How does a binder hold a surface where greasy side chains sit beside a cluster of carboxylates? Covering the first sheds water favorably, while covering the second is costly unless new polar partners take the water's place. That was the problem posed by this site on a bacterial nucleotidyltransferase.

The target had this sequence: MMTQRTIVAALNGKRAYMHEQFGVKKLALFGSFAAGTAGKSSDVDLIIEFDRPIGLKFMRLAEYLEKLLGRKVDVLTPDGLKGIRTKTAADSIRKGLKYV

The starting binder was this nanobody: EVQLVESGGGVVQPGGSLRLSCAASGFTLSSSPMYWYRQAAGIERELIAYITKYGYIAYVDSVKGRFTISRDNSENTMYLQMNSLRAEDTGLYYCARKGDSQSNASTKPEDMAHWGQGTLVTVSS

Structure prediction before any mutation:
């Protein structure tokens, strides 16, 4: 069963690769896996900060993460977080981050 | 029933602008990646832009800087603002939604489960 700990371990094991290939600078888990409420069908929610814009390579990174974690992955960026209009939702994400 | 309806196509001169709309029904537009494709005569559909569930946007190089994708979640509608149009932008423009079982990273036309009927853009002098 995929858990917060196994996700974090898998991501940590690939930090150097993701940095070199995709520019991943910072990486954190949020959503149901960060809160410990994930079910069998939960997607993995990640916030990712990049060293520079990566354009279409973003989809290659998303595909890589889905293969690594064996689940669908949804990626938020710091800019996307700033665009969340509901303060309660944005604050909940910020408070619940589990950095990798 | 998922439906996608494109509108806003037309005939413009080179250098002109158009704004395309993709009205979605049967699902929440922000719950899924959404895509713009175009198809010139005799050519396969090509991806031109996409927006992910959480709002990451990317463009192919040929439209970058000229086209802007956006969405209005209260209207359940995605937009494509097309500026500085060129003759080679002529084609049928489609919005698309991937199949629910497909990867959130899918960009292949065959992975799309829902397409609109398309809206024609003609750029001619």
């Amino acid at each position: 069963m995929m858990t917060q700990r196994t996700i974090v371990a898998a991501l940590n094991g690939k930090r150097a690769y993701m940095h070199e290939q995709f520019g991943v600078k910072k990486l954190a888990l949020f959503g149901s896996f960060a809160a410990g409420t994930a079910g069998k069908s939960s997607d993995v929610d990640l916030i990712i900060e990049f060293d520079r814009p990566i354009g279409l390579k973003f989809m290659r990174l998303a595909e890589y993460l889905e293969k690594l974690l064996g689940r669908k992955v949804d990626v938020l960026t710091p800019d996307g977080l700033k665009g969340i209009r509901t303060k309660t939702a944005a604050d909940s994400i910020r408070k619940g981050l589990k950095y990798v | 029933e998922v439906q996608l309806v494109e509108s806003g196509g037309g005939v413009v001169q080179p250098g002109g602008s158009l704004r395309l709309s993709c009205a979605a029904s049967g699902f929440t537009l922000s719950s899924s990646p959404m895509y713009w494709y175009r198809q010139a005569a005799g050519i396969e559909r090509e991806l031109i832009a996409y927006i992910t569930k959480y709002g990451y946007i990317a463009y192919v190089d040929s439209v970058k800087g000229r086209f802007t994708i956006s969405r209005d979640n209260s209207e359940n509608t995605m937009y494509l603002q097309m500026n500085s149009l060129r003759a080679e932008d002529t084609g049928l423009y489609y919005c698309a939604r991937k199949g629910d079982s497909q990867s959130n990273a899918s960009t292949k036309p065959e992975d799309m489960a829902h397409w609109g009927q398309g809206t024609l853009v003609t750029v001619s002098s």

All the structures and effects on binding described here came from a structure prediction model, and none from a laboratory test. Residues are numbered sequentially along each chain, not by an antibody scheme.

At the start, the nanobody's CDR2 lay against the target's L56, F58 and M59 and reached the strand residues D45 and D74. Its CDR3 ran from the target's helical A62, E63 and E66 across to K72, V73 and D74. A script chose the substitutions, making each trial on the best design so far.

The first trial, K98T+N104S in CDR3, was predicted to be deleterious. Threonine removed a positive charge from near the target's K72. Serine still hydrogen-bonded to the target's E66 and V73 backbone, but lacked asparagine's packing on K72 and its bond to D74. Those losses may have outweighed any electrostatic relief, although the two substitutions were not separated.

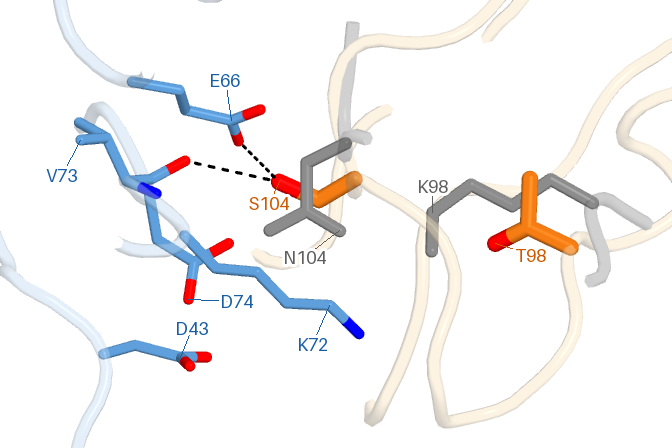
K98T+N104S near target E66, K72, V73 and D74, with old side chains in gray, new ones in orange and target residues in blue. In every panel, a dashed line is a polar contact in that particular model; the description keeps to bonds found in a majority of the models.

Next, Y35G+A105S came out neutral in the prediction. Glycine in CDR1 gave up a glancing contact with the target's M59, while serine in CDR3 kept alanine's packing on A62 and E63 and added a hydrogen bond to E66. The binder's N104 lost its bond to the V73 backbone. Gains and losses perhaps cancelled, and the starting design stayed.

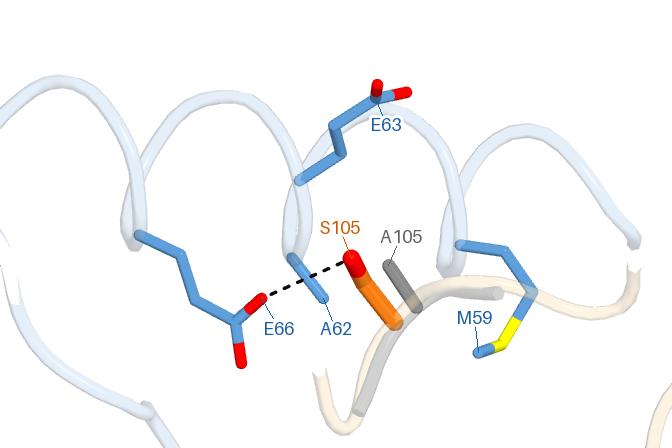
A105S beside target M59, A62, E63 and E66.

Y54L+A105R was predicted to be strongly deleterious. The binder's Y54, in CDR2, had rested against target F30, D45, D74, V75 and L76 and hydrogen-bonded to D45. The variant could not be placed reliably on the target, so there were no new contacts to show which substitution mattered.

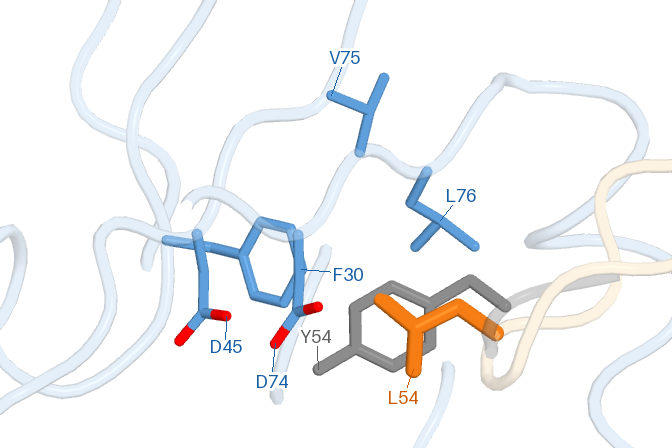
Y54L with target F30, D45, D74, V75 and L76.

For Y54N+Y56A, too, the prediction was strongly deleterious. Besides Y54, this removed the CDR2 tyrosine that lay on the target's F58 and hydrogen-bonded to the G55 backbone. No trustworthy complex emerged, plausibly because small side chains could not cover the surface that the rings had buried.

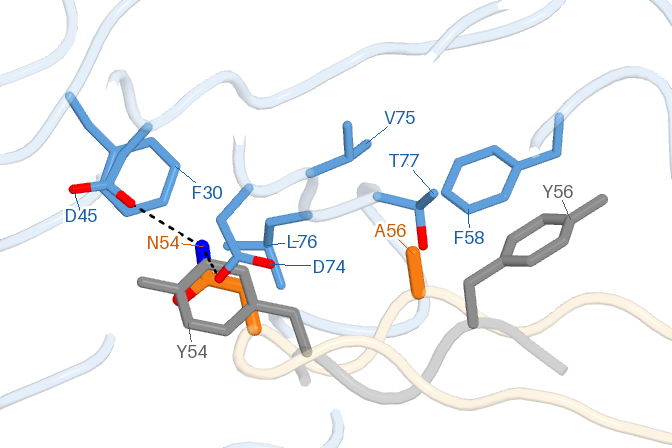
Y54N+Y56A among target F30, D45, F58, D74 and L76.

A105S alone was predicted to be deleterious. Alanine had fitted against the target's A62 and E63, whereas with serine the binding geometry became uncertain. The same substitution had been tolerated alongside Y35G, a difference that the contacts did not explain.

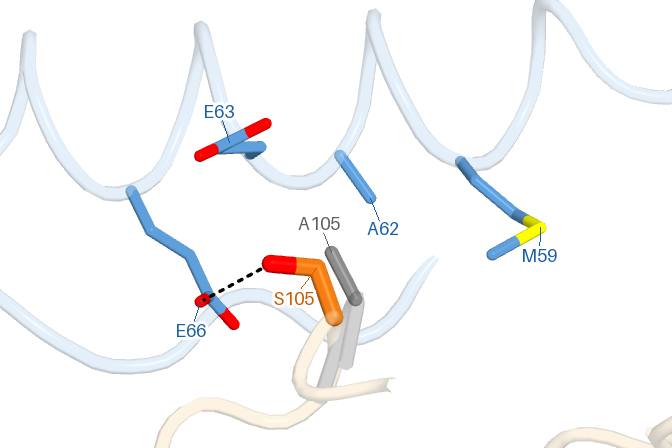
A105S facing target M59, A62, E63 and E66.

The computed effect of S103P was neutral. This CDR3 serine had hydrogen-bonded to the target's E66, which proline only brushed. The backbone of the binder's A105 picked up a bond to E66, possibly compensating, and the starting design was again retained.

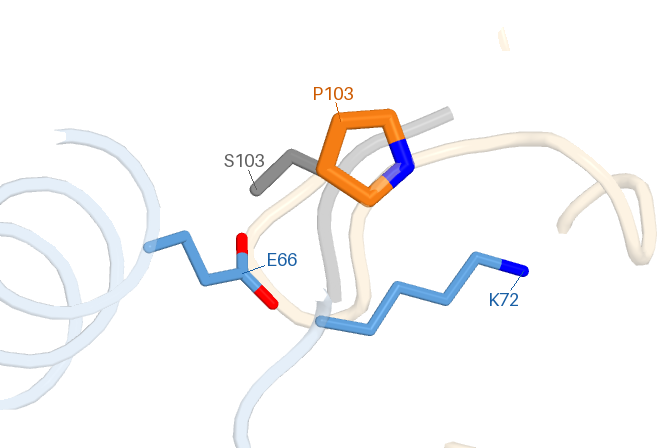
S103P next to target E66 and K72.

Combining the two as S103P+A105S was predicted to be beneficial. Proline again gave up the bond to the target's E66, but the binder's S105 now engaged that glutamate through both backbone and side chain while staying against A62 and E63. The binder's Y56 also reached target T77.

Neither substitution had helped alone. Because proline restricts the backbone, one reading is that it held the loop where the new hydroxyl could be useful. The pair was carried forward as the best design so far.

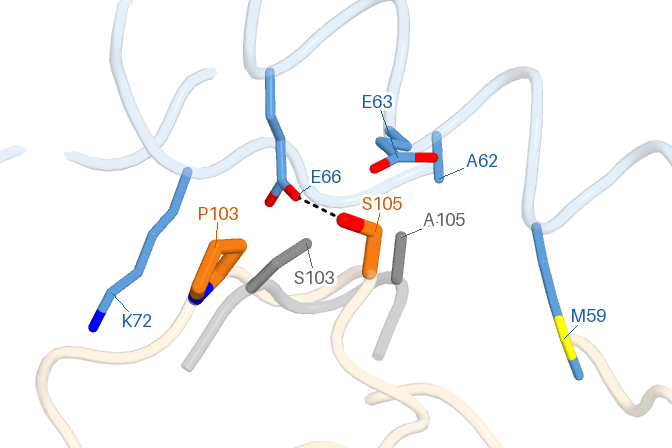
S103P+A105S with target A62, E63, E66 and K72.

On that background, S32Y+S105A was predicted to be strongly deleterious. Alanine kept the packing on target A62 and E63 but lost the hydrogen bonds to E66, which probably contributed. Position 32, in CDR1, made no lasting contact as either residue, though an indirect cost from the tyrosine could not be excluded.

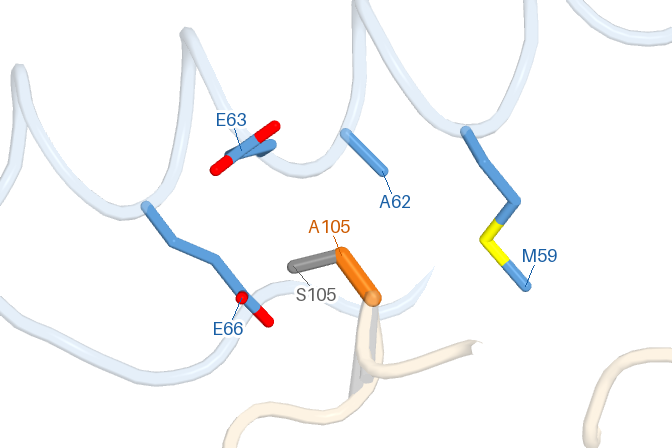
S105A alongside target M59, A62, E63 and E66.

The trial of Y54R+S101E gave a deleterious prediction. Arginine kept much of tyrosine's packing and formed salt bridges with the target's D45 and D74, while CDR3 position 101 only grazed K72 before and after. New salt bridges need not repay the cost of stripping water from charges. That may have been the trouble here, or the added glutamate may have been unwelcome near an acidic site.

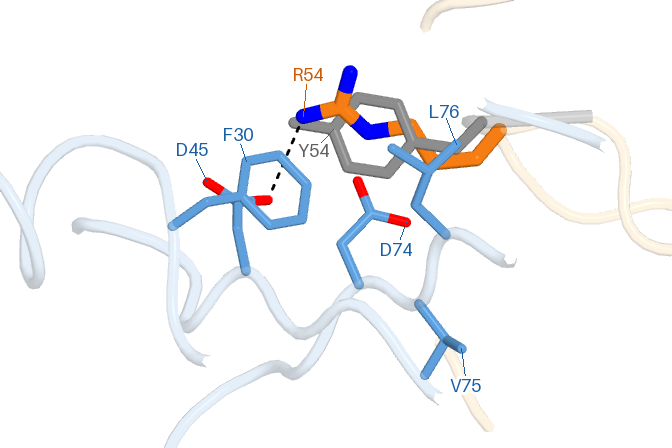
Y54R among target F30, D45, D74, V75 and L76.

Y54L+S105A was predicted to be deleterious as well. Leucine still touched target D74, V75 and L76 but no longer reached F30 or D45. Alanine kept the backbone bond to E66 without the side-chain one. Each substitution thus removed a bonding hydroxyl, and a new salt bridge from binder K53 to target D43 apparently did not make up the difference.

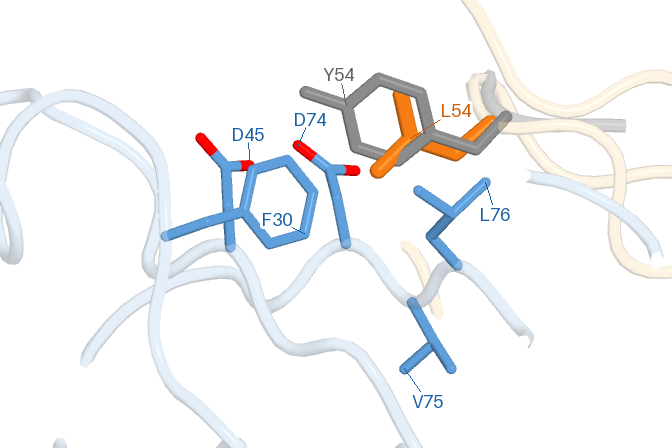
Y54L beside target F30, D45, D74, V75 and L76.

With Y54L+N104A, the predicted effect was strongly deleterious. Tyrosine and asparagine had both contacted the target's strand around D74, and without them the nanobody found no dependable placement. Since leucine had allowed a defined complex in the previous trial, suspicion fell on the loss of asparagine's hydrogen bonds, although N104A was not tested alone.

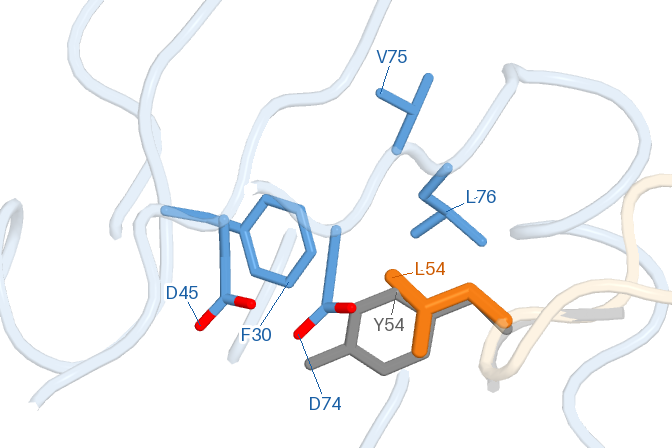
Y54L and the target residues F30, D45, D74, V75 and L76.

Y50F, in CDR2, was predicted to be strongly beneficial. In the best design so far, tyrosine had rested on the target's M59, and phenylalanine lay against both L56 and M59. The binder's A58 also settled onto target G55 and L56, and its N104 gained a hydrogen bond to D43, while its Y56 left T77.

The only chemical change was the removal of a hydroxyl. A likely explanation is that this nonpolar patch suited a plain ring better than one carrying a polar group. F50 was carried forward with P103 and S105.

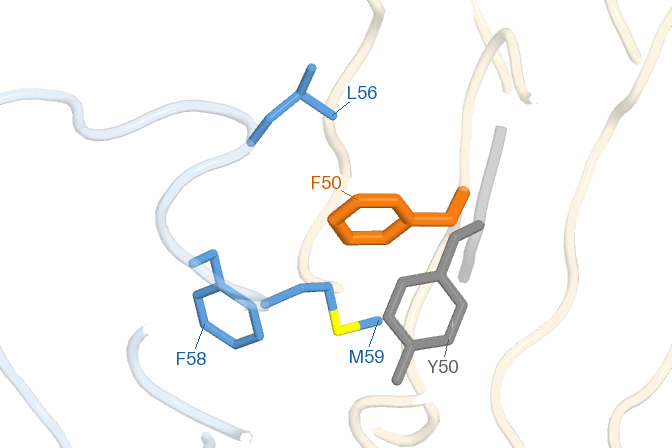
Y50F against target L56, F58 and M59.

P103T then produced a strongly deleterious prediction. Both residues merely skimmed the target's E66 and K72, so direct contacts explained little. Elsewhere, binder A58 lost target L56 and binder N104 lost D43, among other shifts. This fitted the idea that proline shaped the loop when S105 was present.

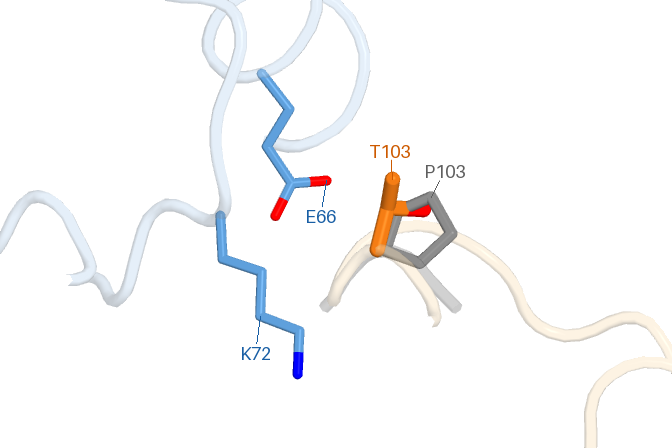
P103T near target E66 and K72.

N104D was also predicted to be strongly deleterious. Asparagine had hydrogen-bonded to the target's D43, D74 and V73 backbone, and with aspartate no reliable complex was obtained. The two residues are almost the same shape, but aspartate's side chain lacks the amide donor and brings a negative charge, which the nearby carboxylates would probably repel.

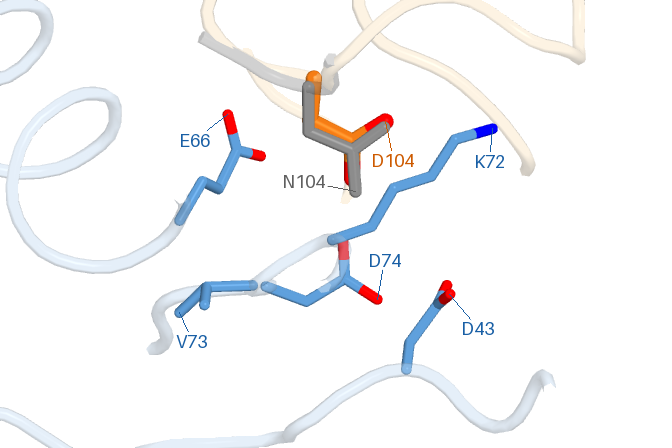
N104D with target D43, E66, K72, V73 and D74.

For S105R, the computed outcome was strongly deleterious. Serine had sat against the target's helix at A62 and E63 while bonding to E66, but the arginine variant had no well-defined position. Despite the attraction of nearby glutamates, there was probably too little room, as the earlier trial with arginine here also allowed.

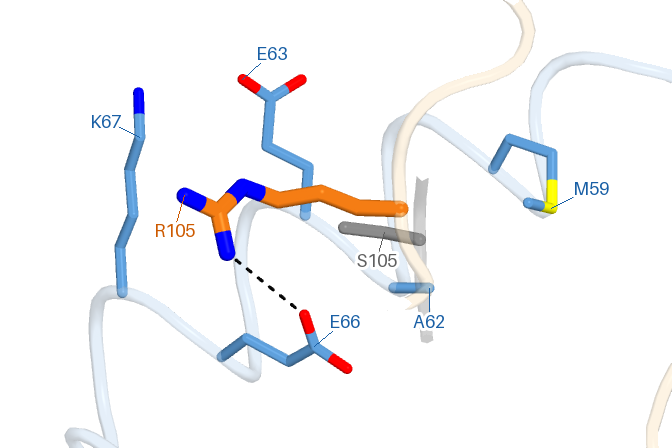
S105R beside target A62, E63, E66 and K67.

S101M was predicted to be deleterious. Methionine, like serine, made only marginal contact with the target's K72, so its larger nonpolar side chain bought no new packing. The binder's N104 lost its bond to target D43, which suggested an indirect disturbance of CDR3.

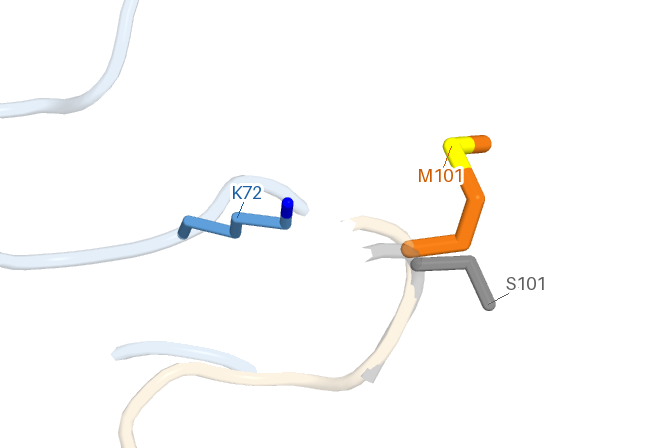
S101M next to target K72.

Enlarging a ring with F50W was strongly deleterious in the prediction. Tryptophan kept the target's M59 but exchanged L56 for F58. The binder's A58 lost target G55 and L56, and its framework residue V60 lost L56 too. The bulkier indole may have propped this part of the interface apart.

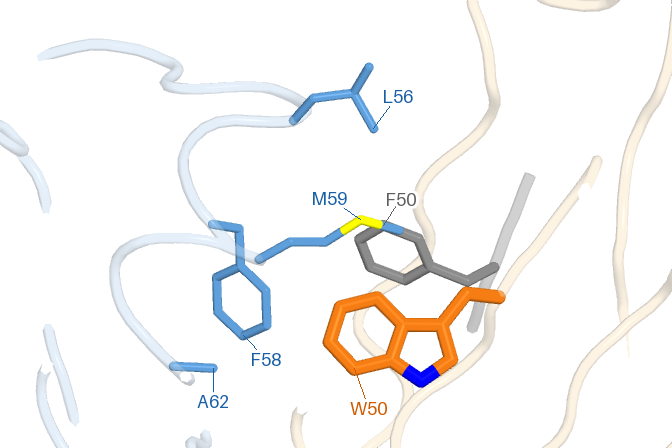
F50W among target L56, F58, M59 and A62.

The CDR2 pair Y56L+Y59F was predicted to be deleterious. Leucine preserved the packing on the target's F58 but could not hydrogen-bond to the G55 backbone. Binder position 59 just brushed target L56 with either ring. The missing bond was the more visible cause, though neither substitution was isolated.

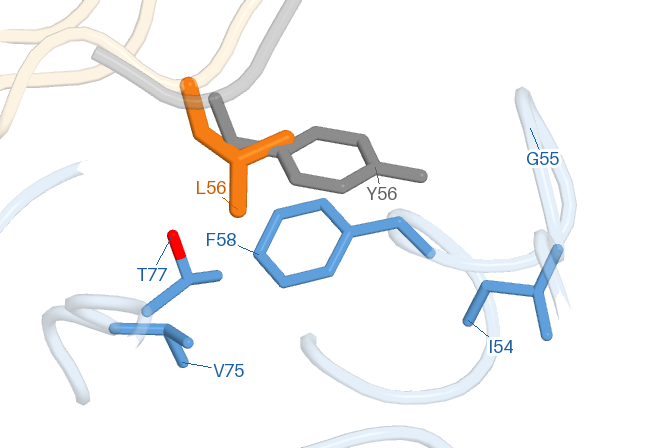
Y56L with target I54, G55, F58, V75 and T77.

Y54W drew a strongly deleterious prediction. Tryptophan retained contact with target F30, D74, V75 and L76, but lost both the packing and the hydrogen bond at D45. A large aromatic surface was apparently not enough, and this position seemed to favor tyrosine's particular shape and hydroxyl placement.

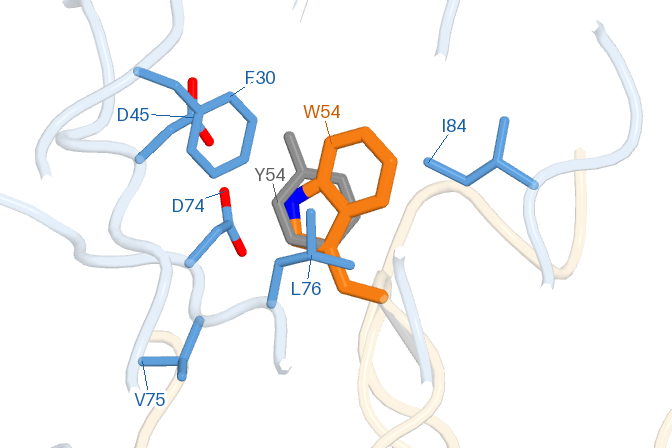
Y54W amid target F30, D45, D74, V75, L76 and I84.

The best design overall carried Y50F+S103P+A105S. Together these substitutions were predicted to be strongly beneficial relative to the start, and the interface was modelled with confidence.

Its sequence was: EVQLVESGGGVVQPGGSLRLSCAASGFTLSSSPMYWYRQAAGIERELIAFITKYGYIAYVDSVKGRFTISRDNSENTMYLQMNSLRAEDTGLYYCARKGDSQPNSSTKPEDMAHWGQGTLVTVSS

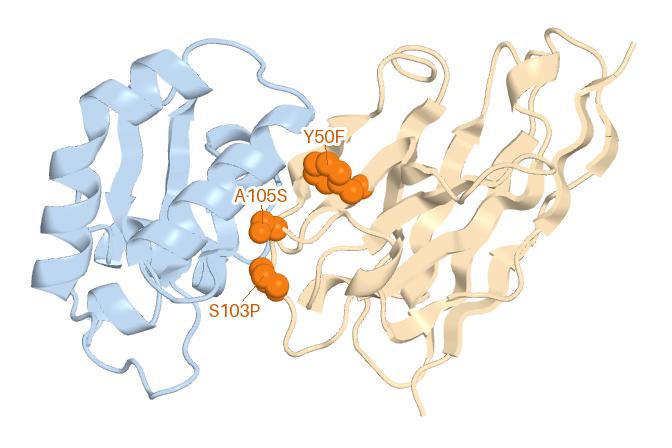
The whole final complex, with the target in pale blue, the binder in pale orange and the side chains of Y50F+S103P+A105S as orange spheres.

So what did this target want from a binder? In CDR2, the predictions favored aromatic rings matched to their surroundings. On the target's nonpolar L56 and M59, binder position 50 did best as phenylalanine, without a hydroxyl or extra bulk. Tyrosine was favored where its hydroxyl had a partner, with binder Y54 bonding to target D45 and, less certainly, binder Y56 to the G55 backbone. The binder's K53 supplied a salt bridge to D74, but was never varied.

In CDR3, the predictions favored a neutral, hydrogen-donating asparagine at 104, facing the target's D43, V73 and D74. They also favored a small serine at 105 bonding to E66, provided that proline at 103 came with it. They argued against a negative charge at 104, long side chains at 101 or 105, tryptophan at 50 or 54, and the assumption that an acidic surface will reward an added arginine.